Q: An arginine on a strand of the target, flanked by loops carrying aspartates and a second arginine, marks this site. The target is a DUF3892 domain-containing protein from Bacillales, possibly just one domain of it.

Target sequence: MAEQVVAVRKNGDGDIIELKLSSGQVVDYKQAQQMADNGEIEHVNTFQGRDGDKHLRSDADGDPTNNLDNLPTF

Starting 84-residue minibinder: SEKEKVREVAEDLQDVLKQLRKMAETSPNPAYKIAYNELKRVLNGRPTVAELKRVYHLLMRVLPKDGHQLQVKIIFKEAGMNVN

The two are predicted to dock like this:
Amino acid sequence: MAEQVVAVRKNGDGDIIELKLSSGQVVDYKQAQQMADNGEIEHVNTFQGRDGDKHLRSDADGDPTNNLDNLPTF
Amino acid sequence: SEKEKVREVAEDLQDVLKQLRKMAETSPNPAYKIAYNELKRVLNGRPTVAELKRVYHLLMRVLPKDGHQLQVKIIFKEAGMNVN
């Protein structure tokens, strides 16, 4: 069953460092990328940055409830 | 060179244009379609540094403050194009 992100934890620079999933599981940013690539997290996808790193973004569906920026912090 | 920087940024912004198109198709917010049309106009022409800087600030106002804004920041930073 695919999960959804329900909350995020950010560092002092505002970068997402951990994500809380609908199961209650907390994963770090790298694990969340792997899960999104495997289709295990809904409403998010990844892109390869020219900086050499993979990054997580909300799906482009026009639904603001899916934006990671709109999620509560924990 | 400046020519190479412009080409690199313009090429990478094609994915951003695709994301904006999807947002404009699914959201009633007119800001997405306005931004999509402007980015499309700039990329279909011969973009200048000044136009790309203006587009940067437009995208930072319109795009979600998650990986979408981050993607734009990375594109300009890695090409070495000053946005100020």

How do they meet?

A: All structures and effects on binding here are model predictions, with no assay behind them. Binder helix 1 runs past target R50, the strand arginine R57 and the loop around A60. Binder helix 4 and the loop before it reach target residues including F47, H55, R57, S58 and L68. Each design mutates the parent sequence, meaning the best so far.

Q: Is binding worse or better with E to Y at position 78?

A: Neither; predicted binding is about unchanged, so the parent sequence stays. Like the glutamate, this helix 4 tyrosine rests against target R50 and D51, although binder D66 loses a hydrogen bond to the target's L68 backbone.

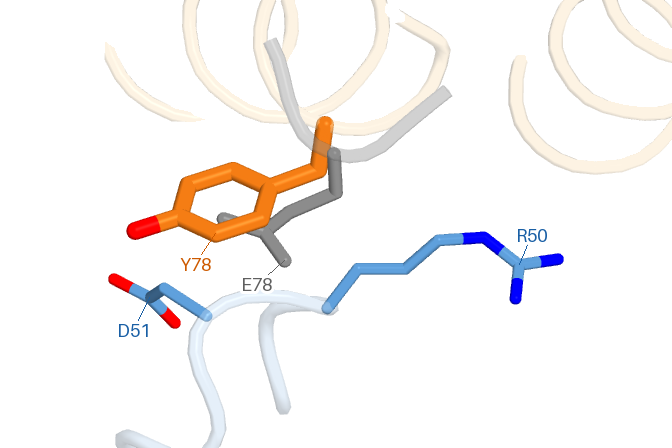
E to Y at position 78, with the old side chain gray, the new one orange and target R50 and D51 blue. Each close-up shows one of several predicted models, with close polar atoms joined by dashes; the discussion ignores those that don't recur across predictions.

Q: Is Q to W at position 71 harmful or helpful?

A: Very harmful, the model suggests. Binder Q71, on helix 4, lies against target F47 and hydrogen-bonds to R57. The mutant cannot be placed reliably; perhaps the bulky ring cannot reproduce that polar fit.

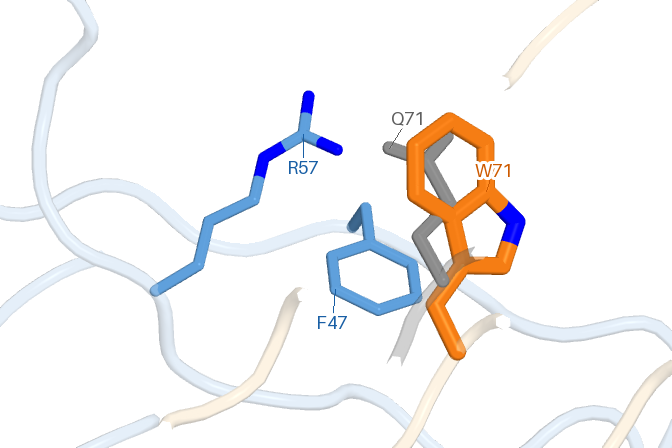
Q to W at position 71, with target F47 and R57.

Q: Will D to N at position 15 let the binder engage the target more strongly?

A: No, less strongly, by prediction. Binder D15, on helix 1, forms a salt bridge with target R57. Asparagine keeps the size but removes the charge, which may be why the complex becomes uncertain.

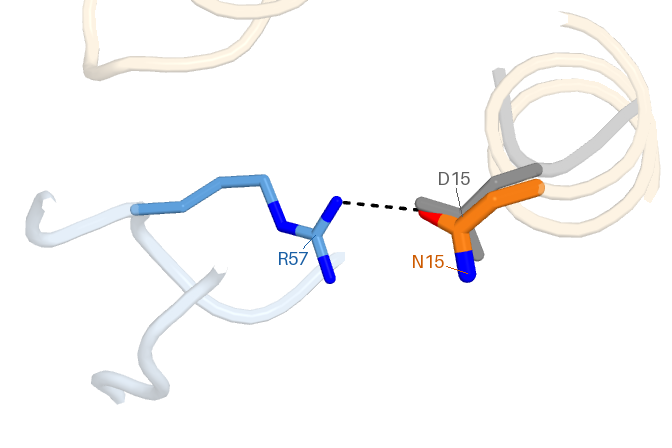
D to N at position 15, with target R57.

Q: Do K to Y at position 65, D to V at 66 and L to H at 70 sacrifice binding strength?

A: Yes, much predicted strength is sacrificed. In the parent sequence, K65 touches target D69, L70 touches target H55, and D66 hydrogen-bonds to target S58 and L68. Valine's side chain cannot form such bonds, but with three mutations and no dependable structure, the blame is unassigned.

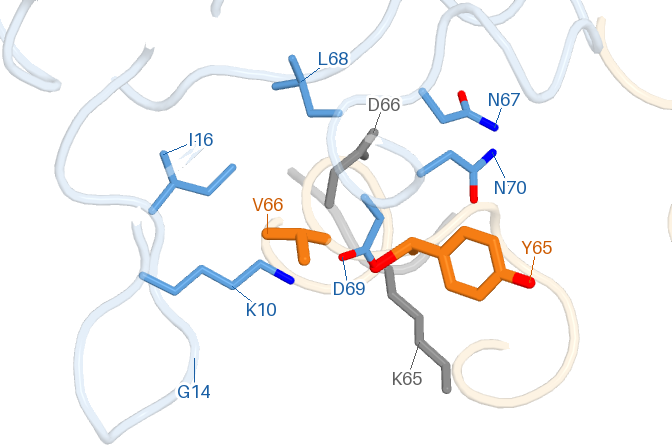
D to V at position 66 and K to Y at 65, with target residues including N67, L68 and D69.

Q: Is binding worse or better with E to K at position 78?

A: Neither; it is computed to be much the same. Lysine keeps contact with target R50 but leaves D51. Binder E8 loses its salt bridge to that arginine, while binder D12 gains packing against it. Position 78 seems to tolerate either charge.

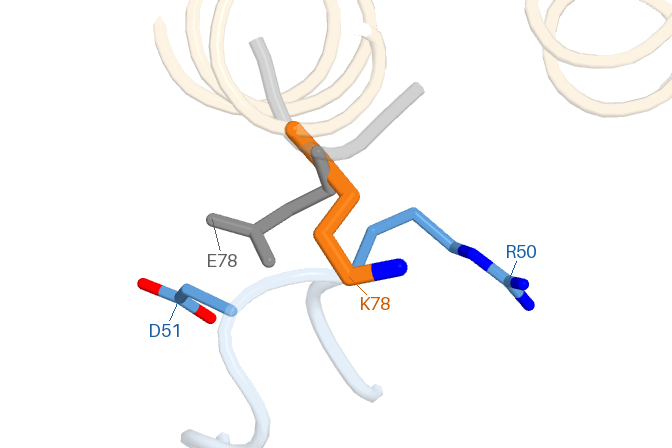
E to K at position 78, with target R50 and D51.

Q: Is K to Y at position 22 harmful or helpful?

A: Harmful, going by the prediction. Binder K22, on helix 1, leans on target A60. The mutant has no trustworthy placement, so contacts cannot explain the loss.

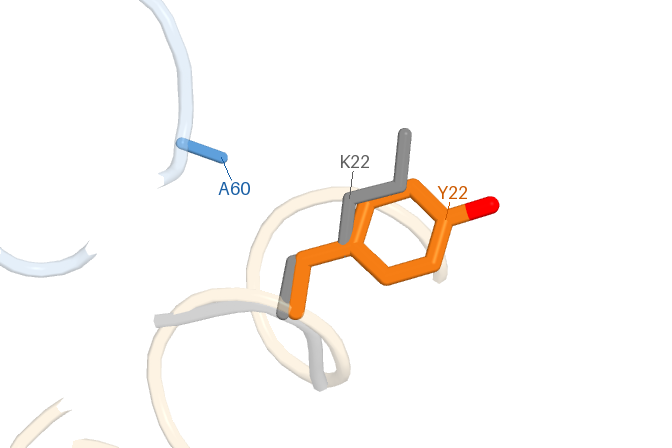
K to Y at position 22, with target A60.

Q: Will L to F at position 70 and Q to M at 71 make the binder engage more strongly?

A: No, less strongly in the model, and its position becomes unclear. Binder L70 originally meets target H55. Methionine cannot replace binder Q71's hydrogen bond to target R57 well, a possible cause, though neither mutation is isolated.

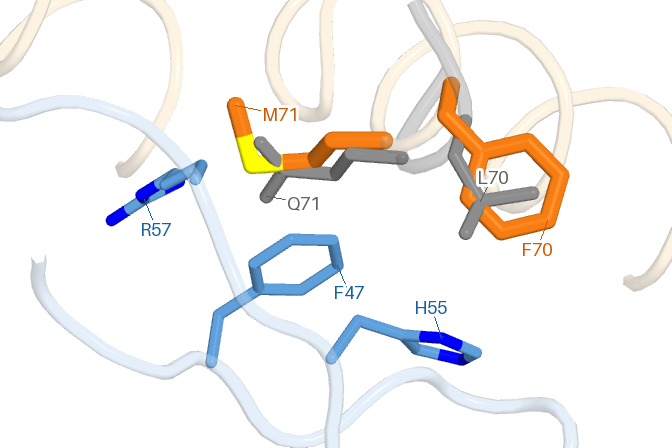
Q to M at position 71 and L to F at 70, with target F47, H55 and R57.

Q: Do Q to R at position 19, M to L at 23 and E to I at 78 sacrifice strength?

A: Yes, a large loss is predicted, with no reliable complex. Binder Q19 and M23 both touch target A60, and Q19 also meets target R57. An arginine there might be repelled, but any of the three could be responsible.

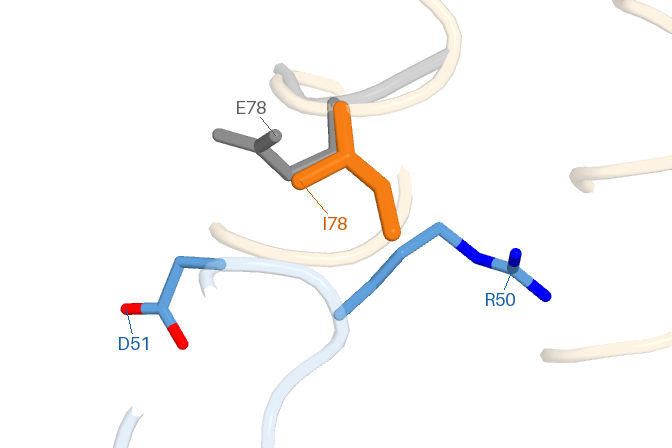
E to I at position 78, laid onto the parent's pose, with target R50 and D51.

Q: Is binding worse or better with D to Q at position 15 and D to Y at 66?

A: Far worse, as modelled, so the starting sequence remains the parent. The carboxylates that bond to target R57 and S58 both disappear, which plausibly explains why no convincing arrangement emerges.

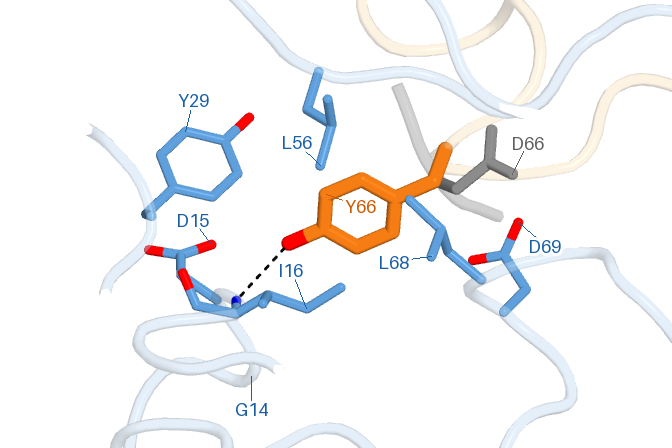
D to Y at position 66, with target residues including L56, L68 and D69.

Q: Is D to G at position 12 harmful or helpful?

A: Helpful, according to the model, and this becomes the parent sequence. Glycine gives up a helix 1 salt bridge and only grazes target R50. Binder E8 trades its own bridge to R50 for a hydrogen bond involving the backbone. Binder Y32 gains contact with target G62, while binder T26 loses its bond there. These shifts don't clearly explain the gain.

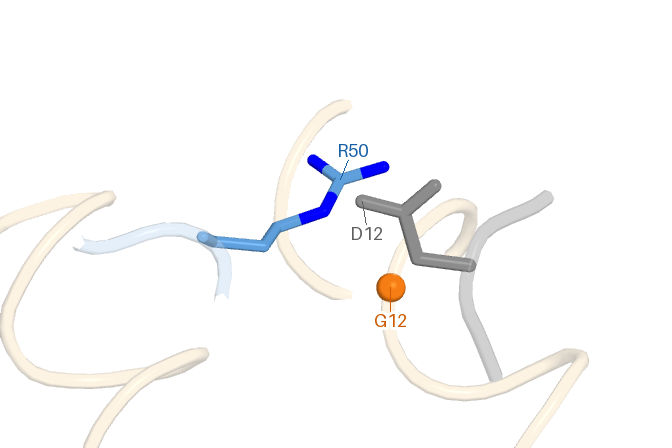
D to G at position 12, with target R50.

Q: Will M to W at position 23 let the binder engage more strongly?

A: No, far less strongly, by prediction. Binder M23 sits against target A60. Tryptophan leaves the docking unresolved, perhaps because the ring fits poorly among its present neighbours.

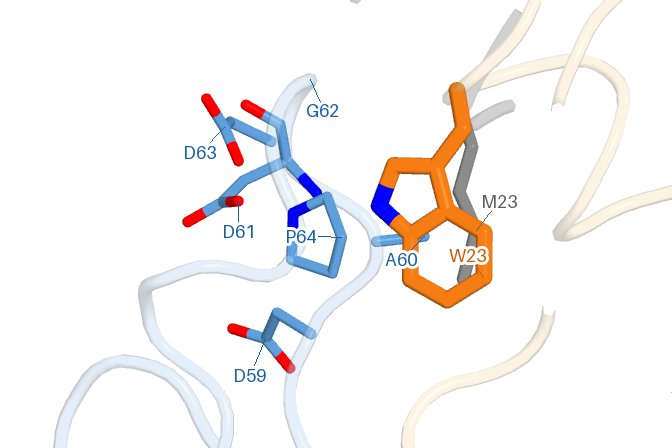
M to W at position 23, with the target loop from D59 to P64.

Q: Do Q to L at position 19, M to W at 23 and H to N at 68 sacrifice strength?

A: No, predicted strength improves greatly, and all three carry forward. Binder W23 spreads across target S58, D59, A60 and N67. Binder L19 keeps target R57 but leaves A60, and binder N68, like the histidine, touches R57 and bonds to the S58 backbone. The gain comes despite binder D15 losing its bridge to R57. Since the tryptophan alone does badly, one or both companions probably help accommodate it.

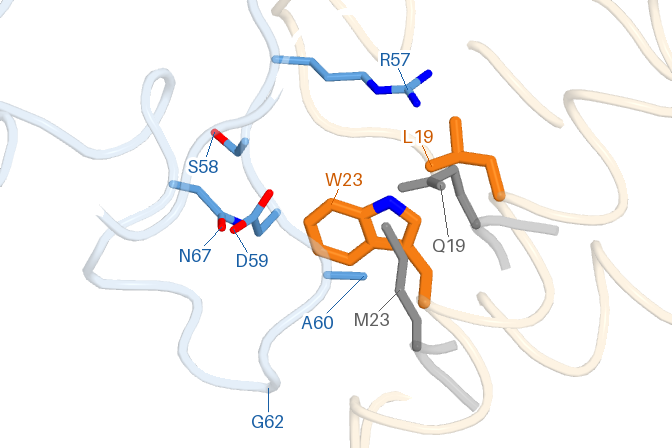
M to W at position 23 and Q to L at 19, with target R57 through A60, G62 and N67.

Q: Is binding worse or better with E to Q at position 8, E to D at 11 and K to I at 22?

A: Much worse, as computed. Binder position 8 loses its hydrogen bond to target R50, position 11 still only brushes that arginine, and I22 keeps contact with target A60. Binder W23 and T26 lose packing against target S58 and A60 respectively, so helix 1 may sit less well. No single mutation can be blamed.

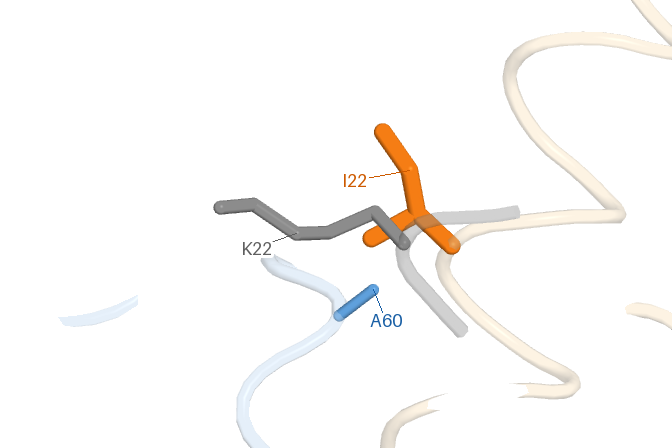
K to I at position 22, with target A60.

Q: Is G to N at position 67 harmful or helpful?

A: Very harmful, the prediction indicates. Binder G67, on helix 4, shares a backbone-to-backbone hydrogen bond with target L56. So close an approach probably leaves no room for a side chain, and the mutant finds no credible fit.

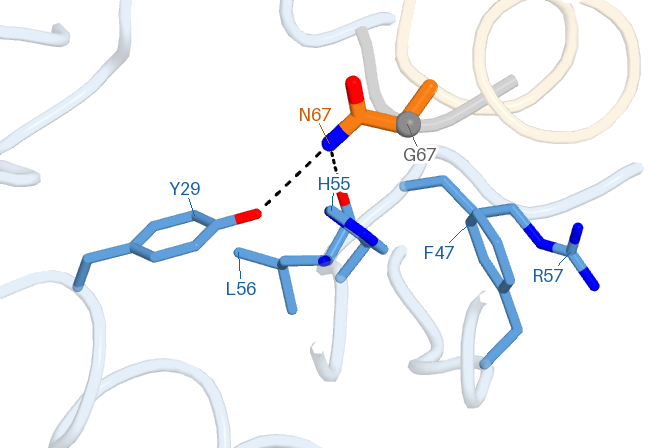
G to N at position 67, with target residues including H55, L56 and R57.

Q: Will I to V at position 74 let the binder engage more strongly?

A: No, weaker binding is expected. On helix 4, I74 touches target R50, D51 and H55. Valine misses H55, and binder L19 slips off target R57. The smaller side chain may fill this space less well.

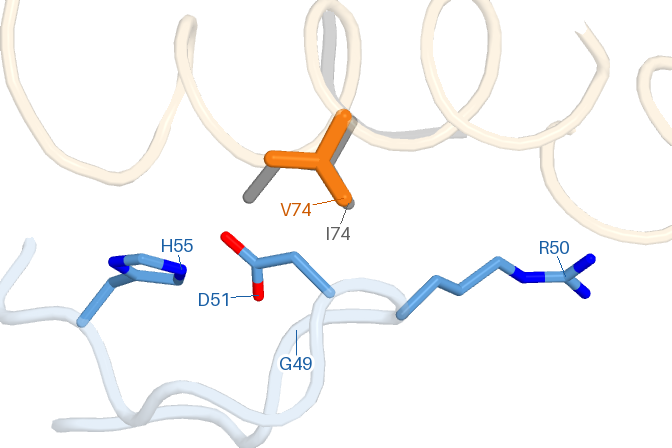
I to V at position 74, with target G49, R50, D51 and H55.

Q: Do L to M at position 19 and N to R at 68 sacrifice strength?

A: Yes, modelled strength falls sharply, and the binder's placement is doubtful. Both parent residues lie against target R57. A long, positive side chain at 68 could repel it and break the bond to target S58, though the methionine may contribute.

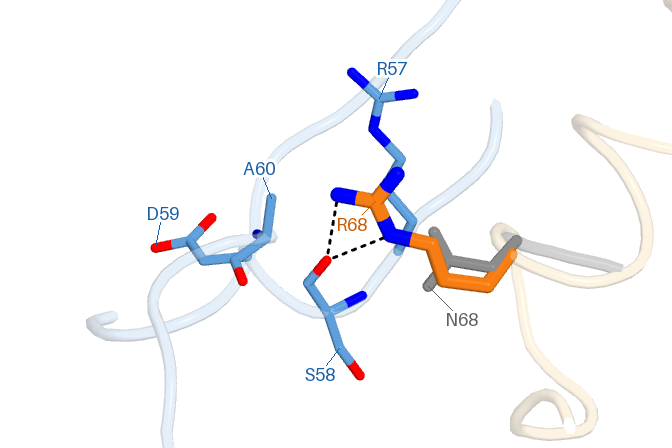
N to R at position 68, with target R57 through A60.

Q: Is binding worse or better with G to D at position 12 and I to L at 74?

A: Better, by prediction, and both are kept. Binder D12 regains its salt bridge with target R50 and packs against it, while binder L74 touches only target D51, so reaching H55 from here seems dispensable. Glycine is favored at 12 in the earlier background, and leucine never appears alone, so the credit cannot be divided.

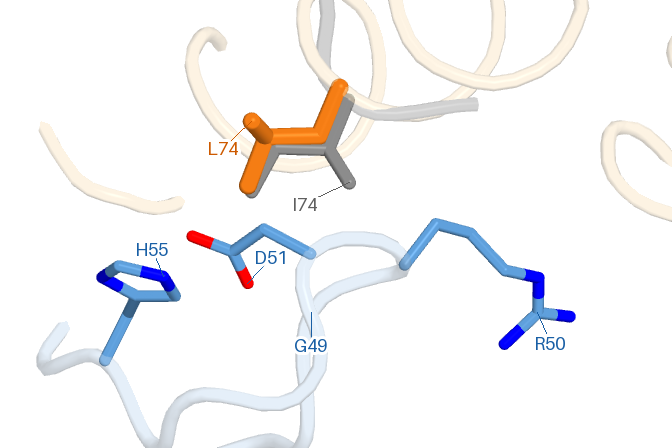
I to L at position 74, with target G49, R50, D51 and H55.

Q: Which design is best overall?

A: That last one, with a confidently modelled interface and far better predicted binding than the start. Its net mutations are Q to L at position 19, M to W at 23, H to N at 68 and I to L at 74.

Final sequence: SEKEKVREVAEDLQDVLKLLRKWAETSPNPAYKIAYNELKRVLNGRPTVAELKRVYHLLMRVLPKDGNQLQVKLIFKEAGMNVN

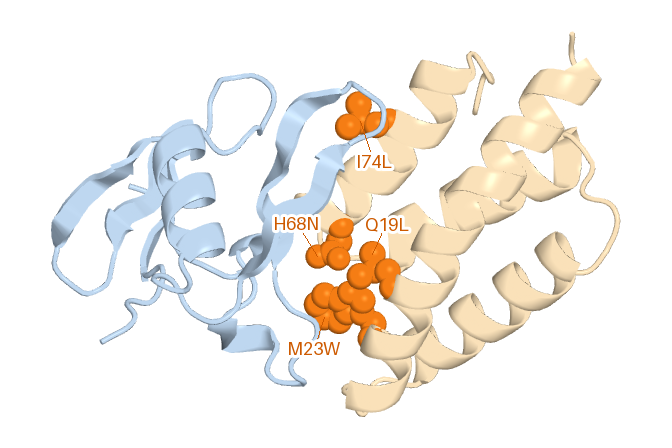
The final complex, with the target pale blue, the binder pale orange and side chains that differ from the start as orange spheres.

Q: What does this target want from a binder?

A: The predictions favor a close, polar fit along the target strand. Binder G67 bonds to target L56, binder D66 and N68 to target S58, and binder Q71 to target R57. On helix 1, they favor tryptophan at 23 over target D59 and A60, in the company of binder L19 and N68. Binder aspartates 12 and 15 end up paired with target R50, although the preference at 12 appears to depend on context. Leucine or isoleucine suits position 74, and 78 accepts glutamate, tyrosine or lysine.

They disfavor replacing the glycine at 67 with asparagine, removing the charge at 15, tyrosine at 22, tryptophan at 71 and valine at 74. Combined mutations also caution, less conclusively, against hydrophobic residues at 66 and arginines beside target R57.